Client: The surface in question is a patch where loops, strands and helices meet, part greasy and part polar, on the target: aminodeoxychorismate/anthranilate synthase component II from Schleiferiaceae. The binder is a nanobody, and both chains are numbered sequentially from their first residue, so antibody numbering schemes don't apply.
Target sequence: MKLLLLDNYDSFTYNLWNYLKMCDVDVEVAYNDQVVVDKIGQYSGIVLSPGPGIPSEAGALMDVISKWAGKRPILGICLGHQAIAEAFGGHLRKLPMPYHGVAHKITFKNIPIFQEIEMPTEVGLYHSWAIESVPSIVEVVAENSENIPMAIYSEHLHLTGLQFHPESIMTTYGLKMIQNWINSL
Starting binder sequence: EVQLAESGGGLVEPGGSLRLSCAASGRTISDVNMGWGRQAPGKQRELVATIIRPDIIYYVDSVKGRFTISRDNAKNTVYLQMNSLKPEDTAVYYCNAEEVLRRGKTIESWGQGTQVTVSS

Predicted complex (target, then binder):
């Protein structure tokens, strides 16, 4: 099993990479402006890293989703989660008060990434944008106490997005979530 | 609001082919998610194929490799090419449009449907 980690120039990509490696998978890292989009079919799955800014400004991020959604499993983290929503015609909104390294509790639906995780669970938040709407083929499957979407899922397209950071120390079961996603491949 | 008109259904023998058309008006099809659903007698409507903007295509497993969804933006029309038809494909086929709005709302429109019957 070999995964692509699409690096959106995130300051902490190494932490996400390390969690993936701890799950006994091969991981190749490519920056969003250096990846060869047409050759991504060689990977068993795609992980979209966090990163600065908005999805449309993140190199090939939107192109990767457009070409490979429904053809390869995709896990999007923070920026990557937001990019999945926008690629599918959804909308983002800017939060009136951004989250800057805070732990929040979330509730969630029973989907593969959350298997055997107690609910509610704590997650680390580091974002100024949130999903406002998504099309029906993509479902909001987790929310925090302020009803802000924290995860999206499509079984049909094998898409998972997390608004929070599983690689953060504040995300109690973050490694378990990553292992669960890899096991669902 | 988008209005949808399906055509191209009919009676066909097993192994045959049909091409369904869905003419849309009121909205440009490239601005919304377009798809096909079907409802067999005594069953719930199921999704068959969809083109999610910009061009992400999904098929339900039972038709993958046999059906092809496509669109012609100039004609504002979506097609479903159905090959290698089986009796279990017998259903009313409906065109679908979905517009994702702000504030967590969507608008979903369905056509009137076109009957496809596969029998010897």
């Amino acid at each position: 099993m070999k995964l692509l980690l699409l690096d959106n120039y995130d300051s902490f990509t190494y932490n996400l990479w390390n969690y993936l490696k701890m799950c006994d998978v091969d991981v190749e890292v490519a920056y969003n402006d250096q990846v060869v989009v047409d050759k991504i079919g060689q990977y068993s799955g795609i992980v979209l890293s966090p990163g600065p800014g908005i999805p449309s400004e993140a190199g090939a991020l939107m192109d990767v989703i457009s070409k490979w959604a429904g053809k390869r499993p995709i896990l999007g983290i923070c920026l990557g989660h937001q990019a999945i929503a926008e690629a599918f015609g959804g909308h983002l909104r800017k939060l009136p008060m951004p989250y800057h390294g805070v732990a929040h509790k979330i509730t969630f639906k029973n989907i593969p990434i959350f298997q055997e995780i107690e609910m509610p669970t704590e997650v680390g938040l580091y974002h100024s944008w949130a999903i406002e709407s998504v099309p029906s083929i993509v479902e909001v499957v987790a929310e925090n106490s302020e009803n802000i979407p924290m995860a999206i899922y499509s079984e049909h397209l094998h898409l998972t997005g997390l608004q929070f950071h599983p690689e953060s120390i504040m995300t109690t079961y973050g490694l378990k979530m990553i292992q669960n996603w890899i096991n669902s491949l | 609001e988008v209005q949808l008109a399906e055509s191209g259904g009919g009676l066909v023998e097993p192994g045959g082919s049909l091409r369904l058309s869905c003419a849309a008006s009121g909205r440009t099809i490239s601005d919304v998610n377009m798809g096909w659903g079907r409802q067999a007698p005594g069953k719930q409507r199921e999704l068959v194929a969809t083109i999610i903007r910009p061009d992400i295509i999904y098929y339900v497993d039972s038709v993958k490799g046999r059906f092809t969804i496509s669109r012609d933006n100039a004609k504002n029309t979506v097609y479903l090419q159905m090959n290698s038809l089986k009796p279990e494909d017998t259903a009313v086929y409906y065109c679908n449009a979905e517009e994702v709005l702000r504030r967590g709302k969507t608008i979903e429109s369905w056509g009137q449907g076109t009957q496809v019957t596969v029998s010897s």
What does the binder touch?

Consultant: Its CDR2 lies over the target's greasy spots: I52 packs against F88 and I137, I56 against S66, A69 and F88, and Y58 against I137, H156 and L157, with a hydrogen bond to H156. Its CDR3 runs along the target's strand residues H91, L92, E132 and S133 and the loop from V134 to S136. There, binder E98 hydrogen-bonds to S136 and packs on P135, V100 packs around V134, and R102 forms a salt bridge with E132. Everything said here about binding, structures and rankings alike, comes from computed models and not from measurement, so whether any of these designs really binds is unknown.

Client: Step 1 makes two CDR3 edits to that starting design, which is the first baseline: L101->F and R103->G. How does the pair fare?

Consultant: It ranks about level with the baseline, which stays as it is. In the baseline, both residues reach the target through their own backbones, L101 to S133 and R103 to E132. F101 and G103 keep those hydrogen bonds. V100 loses its packing on G89, and G104 loses a backbone bond to E132. A likely reason for the small effect is that a side-chain swap can leave a backbone bond in place.

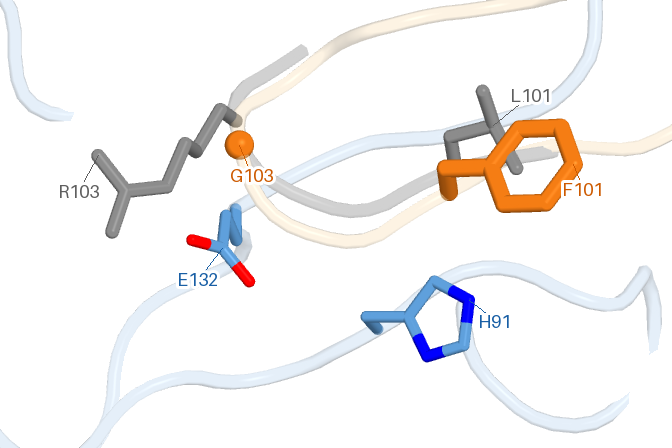
Close-up of L101->F and R103->G, with target residues H91 and E132; the old side chains are gray, the new ones orange and the target blue. Throughout, dashed lines are the polar contacts of just the one model drawn; only those that persist from model to model count as bonds in the text.

Client: Step 2 pairs N33->V in CDR1 with D55->S in CDR2. What do the predictions say?

Consultant: Computed binding goes up by a large margin, so both edits are carried forward in a new baseline. N33 makes only glancing contact with the target's F88 and P135, while V33 packs on P135. D55 has no lasting contact, while the side chain of S55 hydrogen-bonds to the backbone of S66. Nearby, the binder's R53 gains hydrogen bonds to the backbones of E86 and A87. Valine is greasier than asparagine, which probably suits a proline neighbor, but the edits come together and their shares can't be separated.

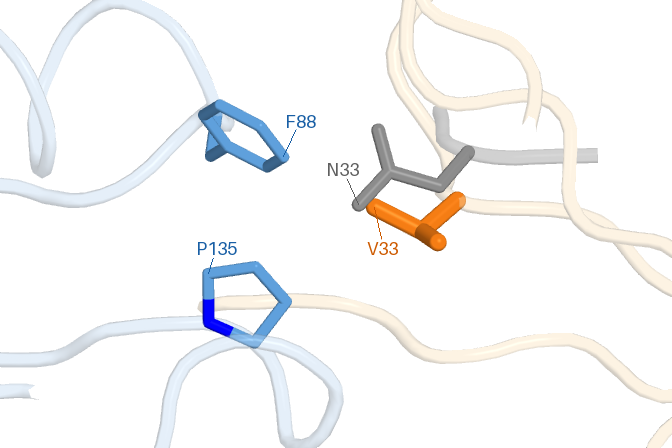
Close-up of N33->V, with target residues F88 and P135.

Client: Step 3 returns to CDR3 with L101->R alone. Does a long, charged side chain matter there?

Consultant: Hardly: it comes out roughly even with the baseline and isn't kept. R101 holds the same backbone hydrogen bond to S133 that L101 makes. Around it, R102 loses its salt bridge with E132, and R103 and G104 lose their backbone bonds to that residue. The contacts don't explain why those losses cost so little.

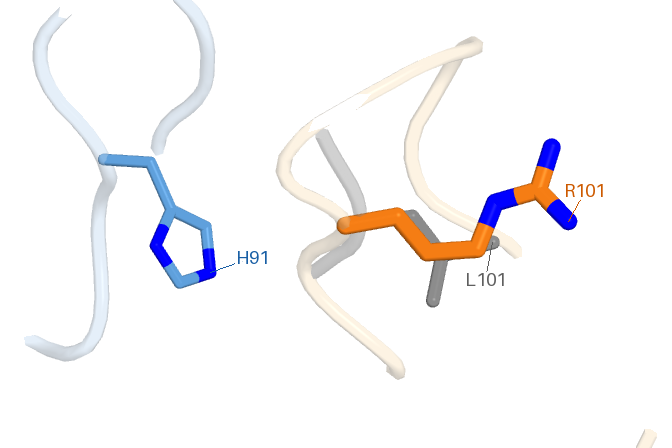
Close-up of L101->R, with target residue H91.

Client: Step 4 edits two CDR3 neighbors of that position, V100->A and R102->P. What is the result?

Consultant: The pair scores far below the baseline, which is unchanged. In the baseline, V100 packs on S133, V134 and P135 and makes a backbone hydrogen bond to H91. R102 packs on H91 and E132, hydrogen-bonds to the backbone of L92 and pairs its positive charge with E132. With both edits the model finds no dependable placement, so there are no new contacts to compare. Alanine is smaller than valine and proline has no charge for E132, so either edit could plausibly hurt; the pair doesn't say which does.

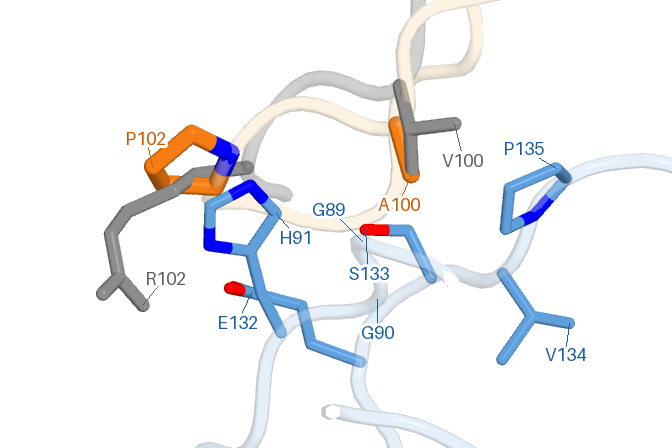
Close-up of V100->A and R102->P, with target residues H91, E132, S133, V134 and P135 among those drawn.

Client: Step 5 combines I56->T in CDR2 with V100->I in CDR3. How does that rank?

Consultant: Much worse than the baseline, so neither edit is kept. I56 packs on S66 and F88, and V100 sits against S133, V134 and P135. The edited design again has no trustworthy docked arrangement. Threonine is more polar than isoleucine, a probable handicap beside F88, but the blame can't be divided between the two edits.

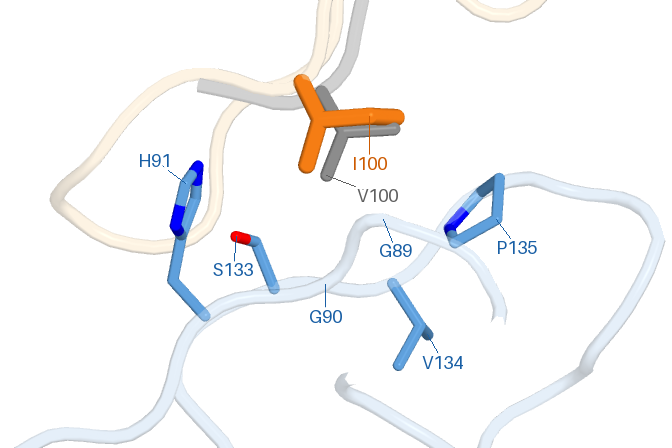
Close-up of V100->I, with target residues H91, S133, V134 and P135 among those drawn.

Client: Step 6 is I56->L alone, one greasy residue for another of the same size. What happens?

Consultant: Computed binding goes down sharply, and the baseline keeps its isoleucine. L56 still packs on F88 but loses S66, and R53 loses its hydrogen bond to the backbone of E86. Since leucine is as greasy and as large as isoleucine, the difference probably lies in how the side chain branches.

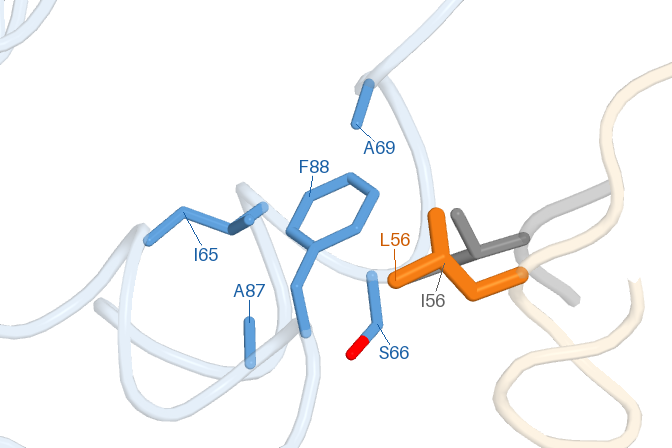
Close-up of I56->L, with target residues S66, A69 and F88 among those drawn.

Client: Step 7 is R102->N in CDR3, which keeps a polar side chain but drops the charge. Where does it land?

Consultant: Below the baseline, though not drastically, and it isn't kept. N102 packs on H91 and hydrogen-bonds to it, but the salt bridge with E132 and the bond to the backbone of L92 are gone. Elsewhere I56 gains packing on A69, while R53 loses its bond to E86 and G104 its bond to E132. Asparagine is shorter and uncharged, so it probably can't replace all that arginine does here.

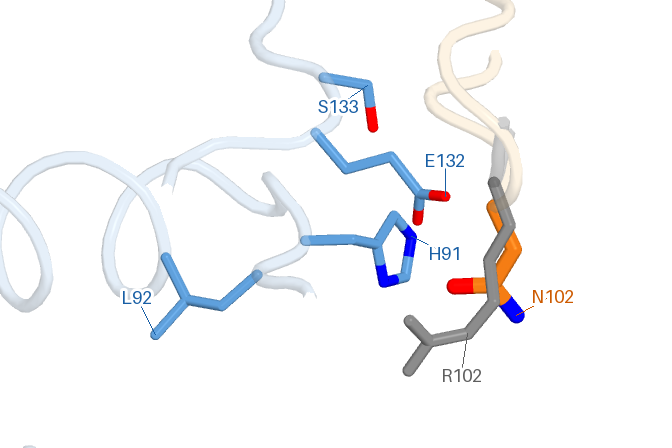
Close-up of R102->N, with target residues H91, L92, E132 and S133.

Client: Step 8 edits E98->V and V100->T together, both in CDR3. What do the models show?

Consultant: The double edit falls far behind the baseline, which stands. E98 hydrogen-bonds to both the side chain and the backbone of S136 and packs on P135; V100 packs on the stretch from S133 to P135. No reliable pose comes back for the edited design. Valine can't hydrogen-bond through its side chain, a plausible handicap next to S136, but the effect of V100->T is mixed in.

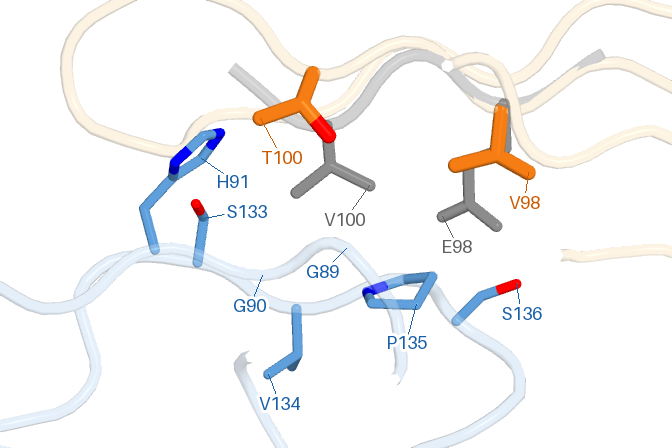
Close-up of V100->T and E98->V, laid onto the earlier design's pose, with target residues S133, V134, P135 and S136 among those drawn.

Client: Step 9 takes E98 by itself, as E98->S. Is a small polar residue enough?

Consultant: Not in the predictions: it ranks far worse, and E98 stays. The model doesn't settle on a position for this variant, so the bonds to S136 and the packing on P135 have no counterpart to inspect. Serine can hydrogen-bond, but it is shorter than glutamate and uncharged, which may be why it falls short.

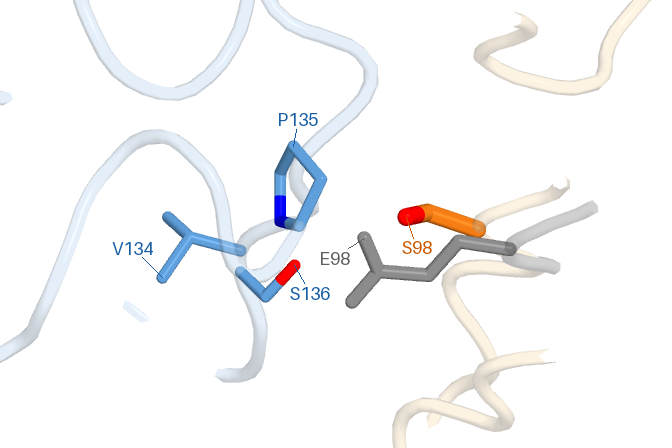
Close-up of E98->S, with target residues V134, P135 and S136.

Client: Step 10 is T106->N, near the end of CDR3. What changes?

Consultant: The edited design scores above the baseline, a plain gain, and N106 is carried forward alongside V33 and S55. T106 only grazes V134, whereas the side chain of N106 hydrogen-bonds to V134's backbone. R103 and G104 lose their backbone bonds to E132, yet the ranking still improves. Asparagine's longer, amide-bearing side chain probably makes the new bond possible.

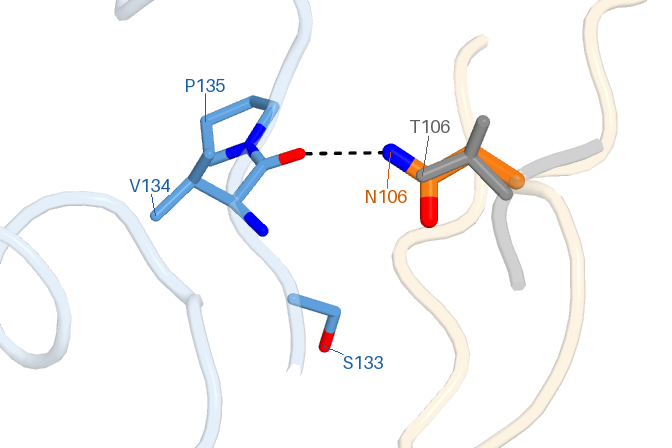
Close-up of T106->N, with target residues S133, V134 and P135.

Client: Step 11 joins T50->W in CDR2 to L101->N in CDR3. Does the large aromatic residue help?

Consultant: The pair ranks worse than the baseline and is dropped. T50 has only slight contact with I137, and W50 packs on it firmly, but I52 and Y58 both lose their packing on that same residue. N101 keeps the backbone bond to S133. Tryptophan's bulk may displace its neighbors from I137, though the two edits aren't tested apart.

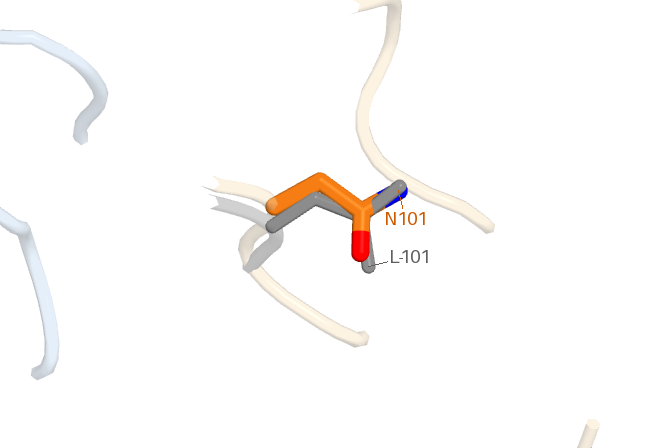
Close-up of L101->N, where no target residue is close enough to be drawn.

Client: Step 12 is E98->P alone. How does it compare?

Consultant: Far below the baseline, so glutamate remains. The predicted complex has no dependable arrangement, and E98's contacts with P135 and S136 can't be traced to new ones. Proline has no side-chain group to hydrogen-bond with S136, which probably counts against it.

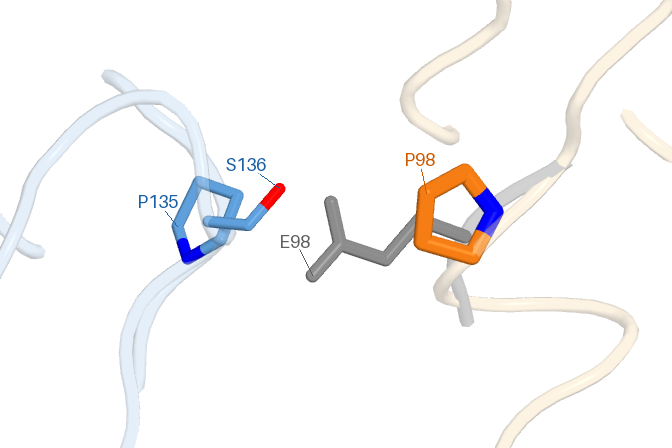
Close-up of E98->P, laid onto the earlier design's pose, with target residues P135 and S136.

Client: Step 13 pairs V32->M in CDR1 with R103->G in CDR3. What is the outcome?

Consultant: No real change in rank, and the baseline is kept. Residue 32 has no steady contact with the target as valine or as methionine. R103 forms a salt bridge with E132 in the current baseline; G103 gives that up but makes a backbone hydrogen bond to the same residue. That exchange may be why so little is lost.

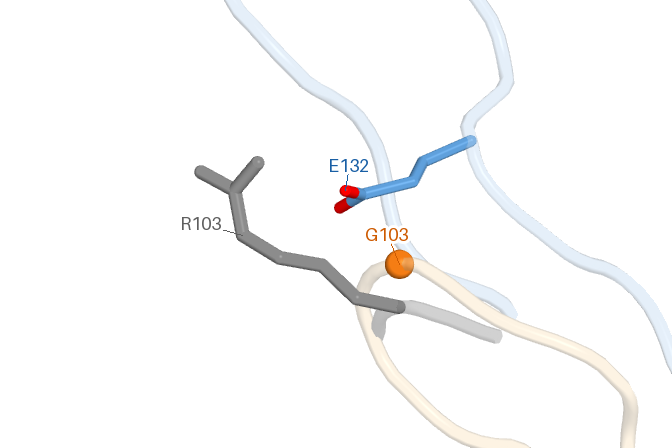
Close-up of R103->G, with target residue E132.

Client: Step 14 puts two large aromatics into CDR3, E98->F and N106->W. How do they do?

Consultant: Computed binding drops heavily, and neither is kept. The edits remove E98, with its bonds to S136, and N106, with its bond to the backbone of V134, and no credible pose replaces them. Phenylalanine can't hydrogen-bond through its side chain, a likely drawback at position 98, but N106->W may share the cost.

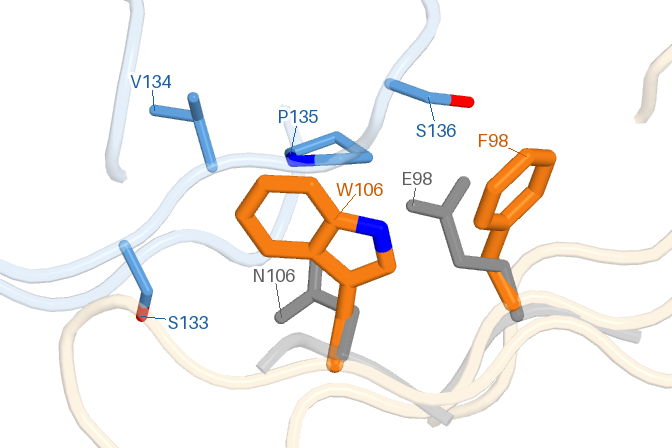
Close-up of N106->W and E98->F, laid onto the earlier design's pose, with target residues S133, V134, P135 and S136.

Client: Step 15 is E98->Y alone, an aromatic that also carries a hydroxyl. Does that satisfy the site?

Consultant: It ranks far worse than the baseline, which still holds E98. Once more the model gives no settled placement. Tyrosine can both pack and hydrogen-bond, so its bulk or its lack of negative charge may be the problem; the contacts can't say which.

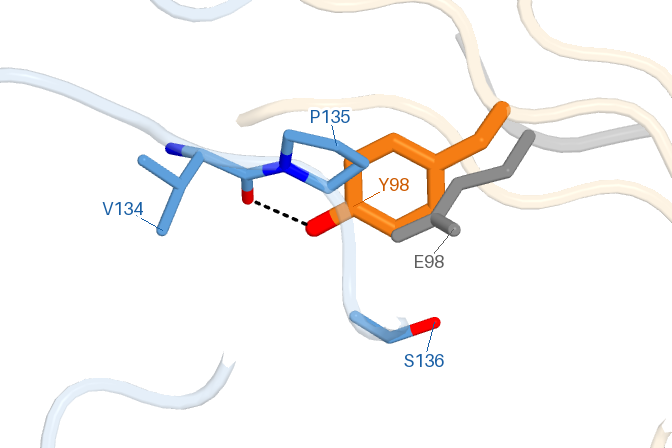
Close-up of E98->Y, with target residues V134, P135 and S136.

Client: Which design stands at the end?

Consultant: The starting nanobody with N33->V, D55->S and T106->N. It ranks far better than the start, and its interface is predicted with moderate confidence.
Final binder sequence: EVQLAESGGGLVEPGGSLRLSCAASGRTISDVVMGWGRQAPGKQRELVATIIRPSIIYYVDSVKGRFTISRDNAKNTVYLQMNSLKPEDTAVYYCNAEEVLRRGKNIESWGQGTQVTVSS

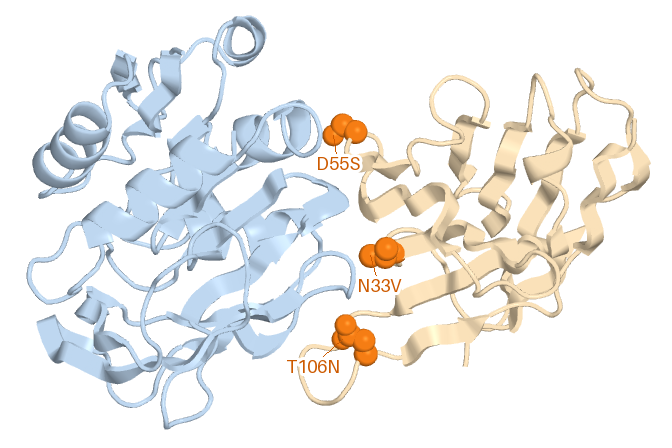
The whole final complex, with the target pale blue, the binder pale orange and the side chains that differ from the start as orange spheres.

Client: So what does this target want from a binder?

Consultant: The predictions favor a glutamate at binder position 98, facing P135 and S136. Serine, proline and tyrosine each fail there alone, and valine and phenylalanine fail in pairs; aspartate and glutamine are untested. Position 56 favors isoleucine against S66 and F88: even leucine costs a lot, and threonine does badly in a pair. Position 102 favors a long, positively charged side chain near H91, L92 and E132, since asparagine alone ranks worse. Keeping valine at 100, beside V134, looks prudent, but alanine, isoleucine and threonine were only tried there alongside other edits.

The predicted gains come with small side chains that fit the edges of the patch: asparagine at 106, bonding to V134's backbone, and, as an unseparated pair, valine at 33 near P135 and serine at 55 near S66. Positions 101 and 103 look more tolerant. Phenylalanine and arginine at 101 cost little, and asparagine there is clouded by its partner edit; glycine at 103 holds level in two different pairs. What the predictions warn against is replacing E98, reshaping I56, or adding bulk near I137 that may push I52 and Y58 away.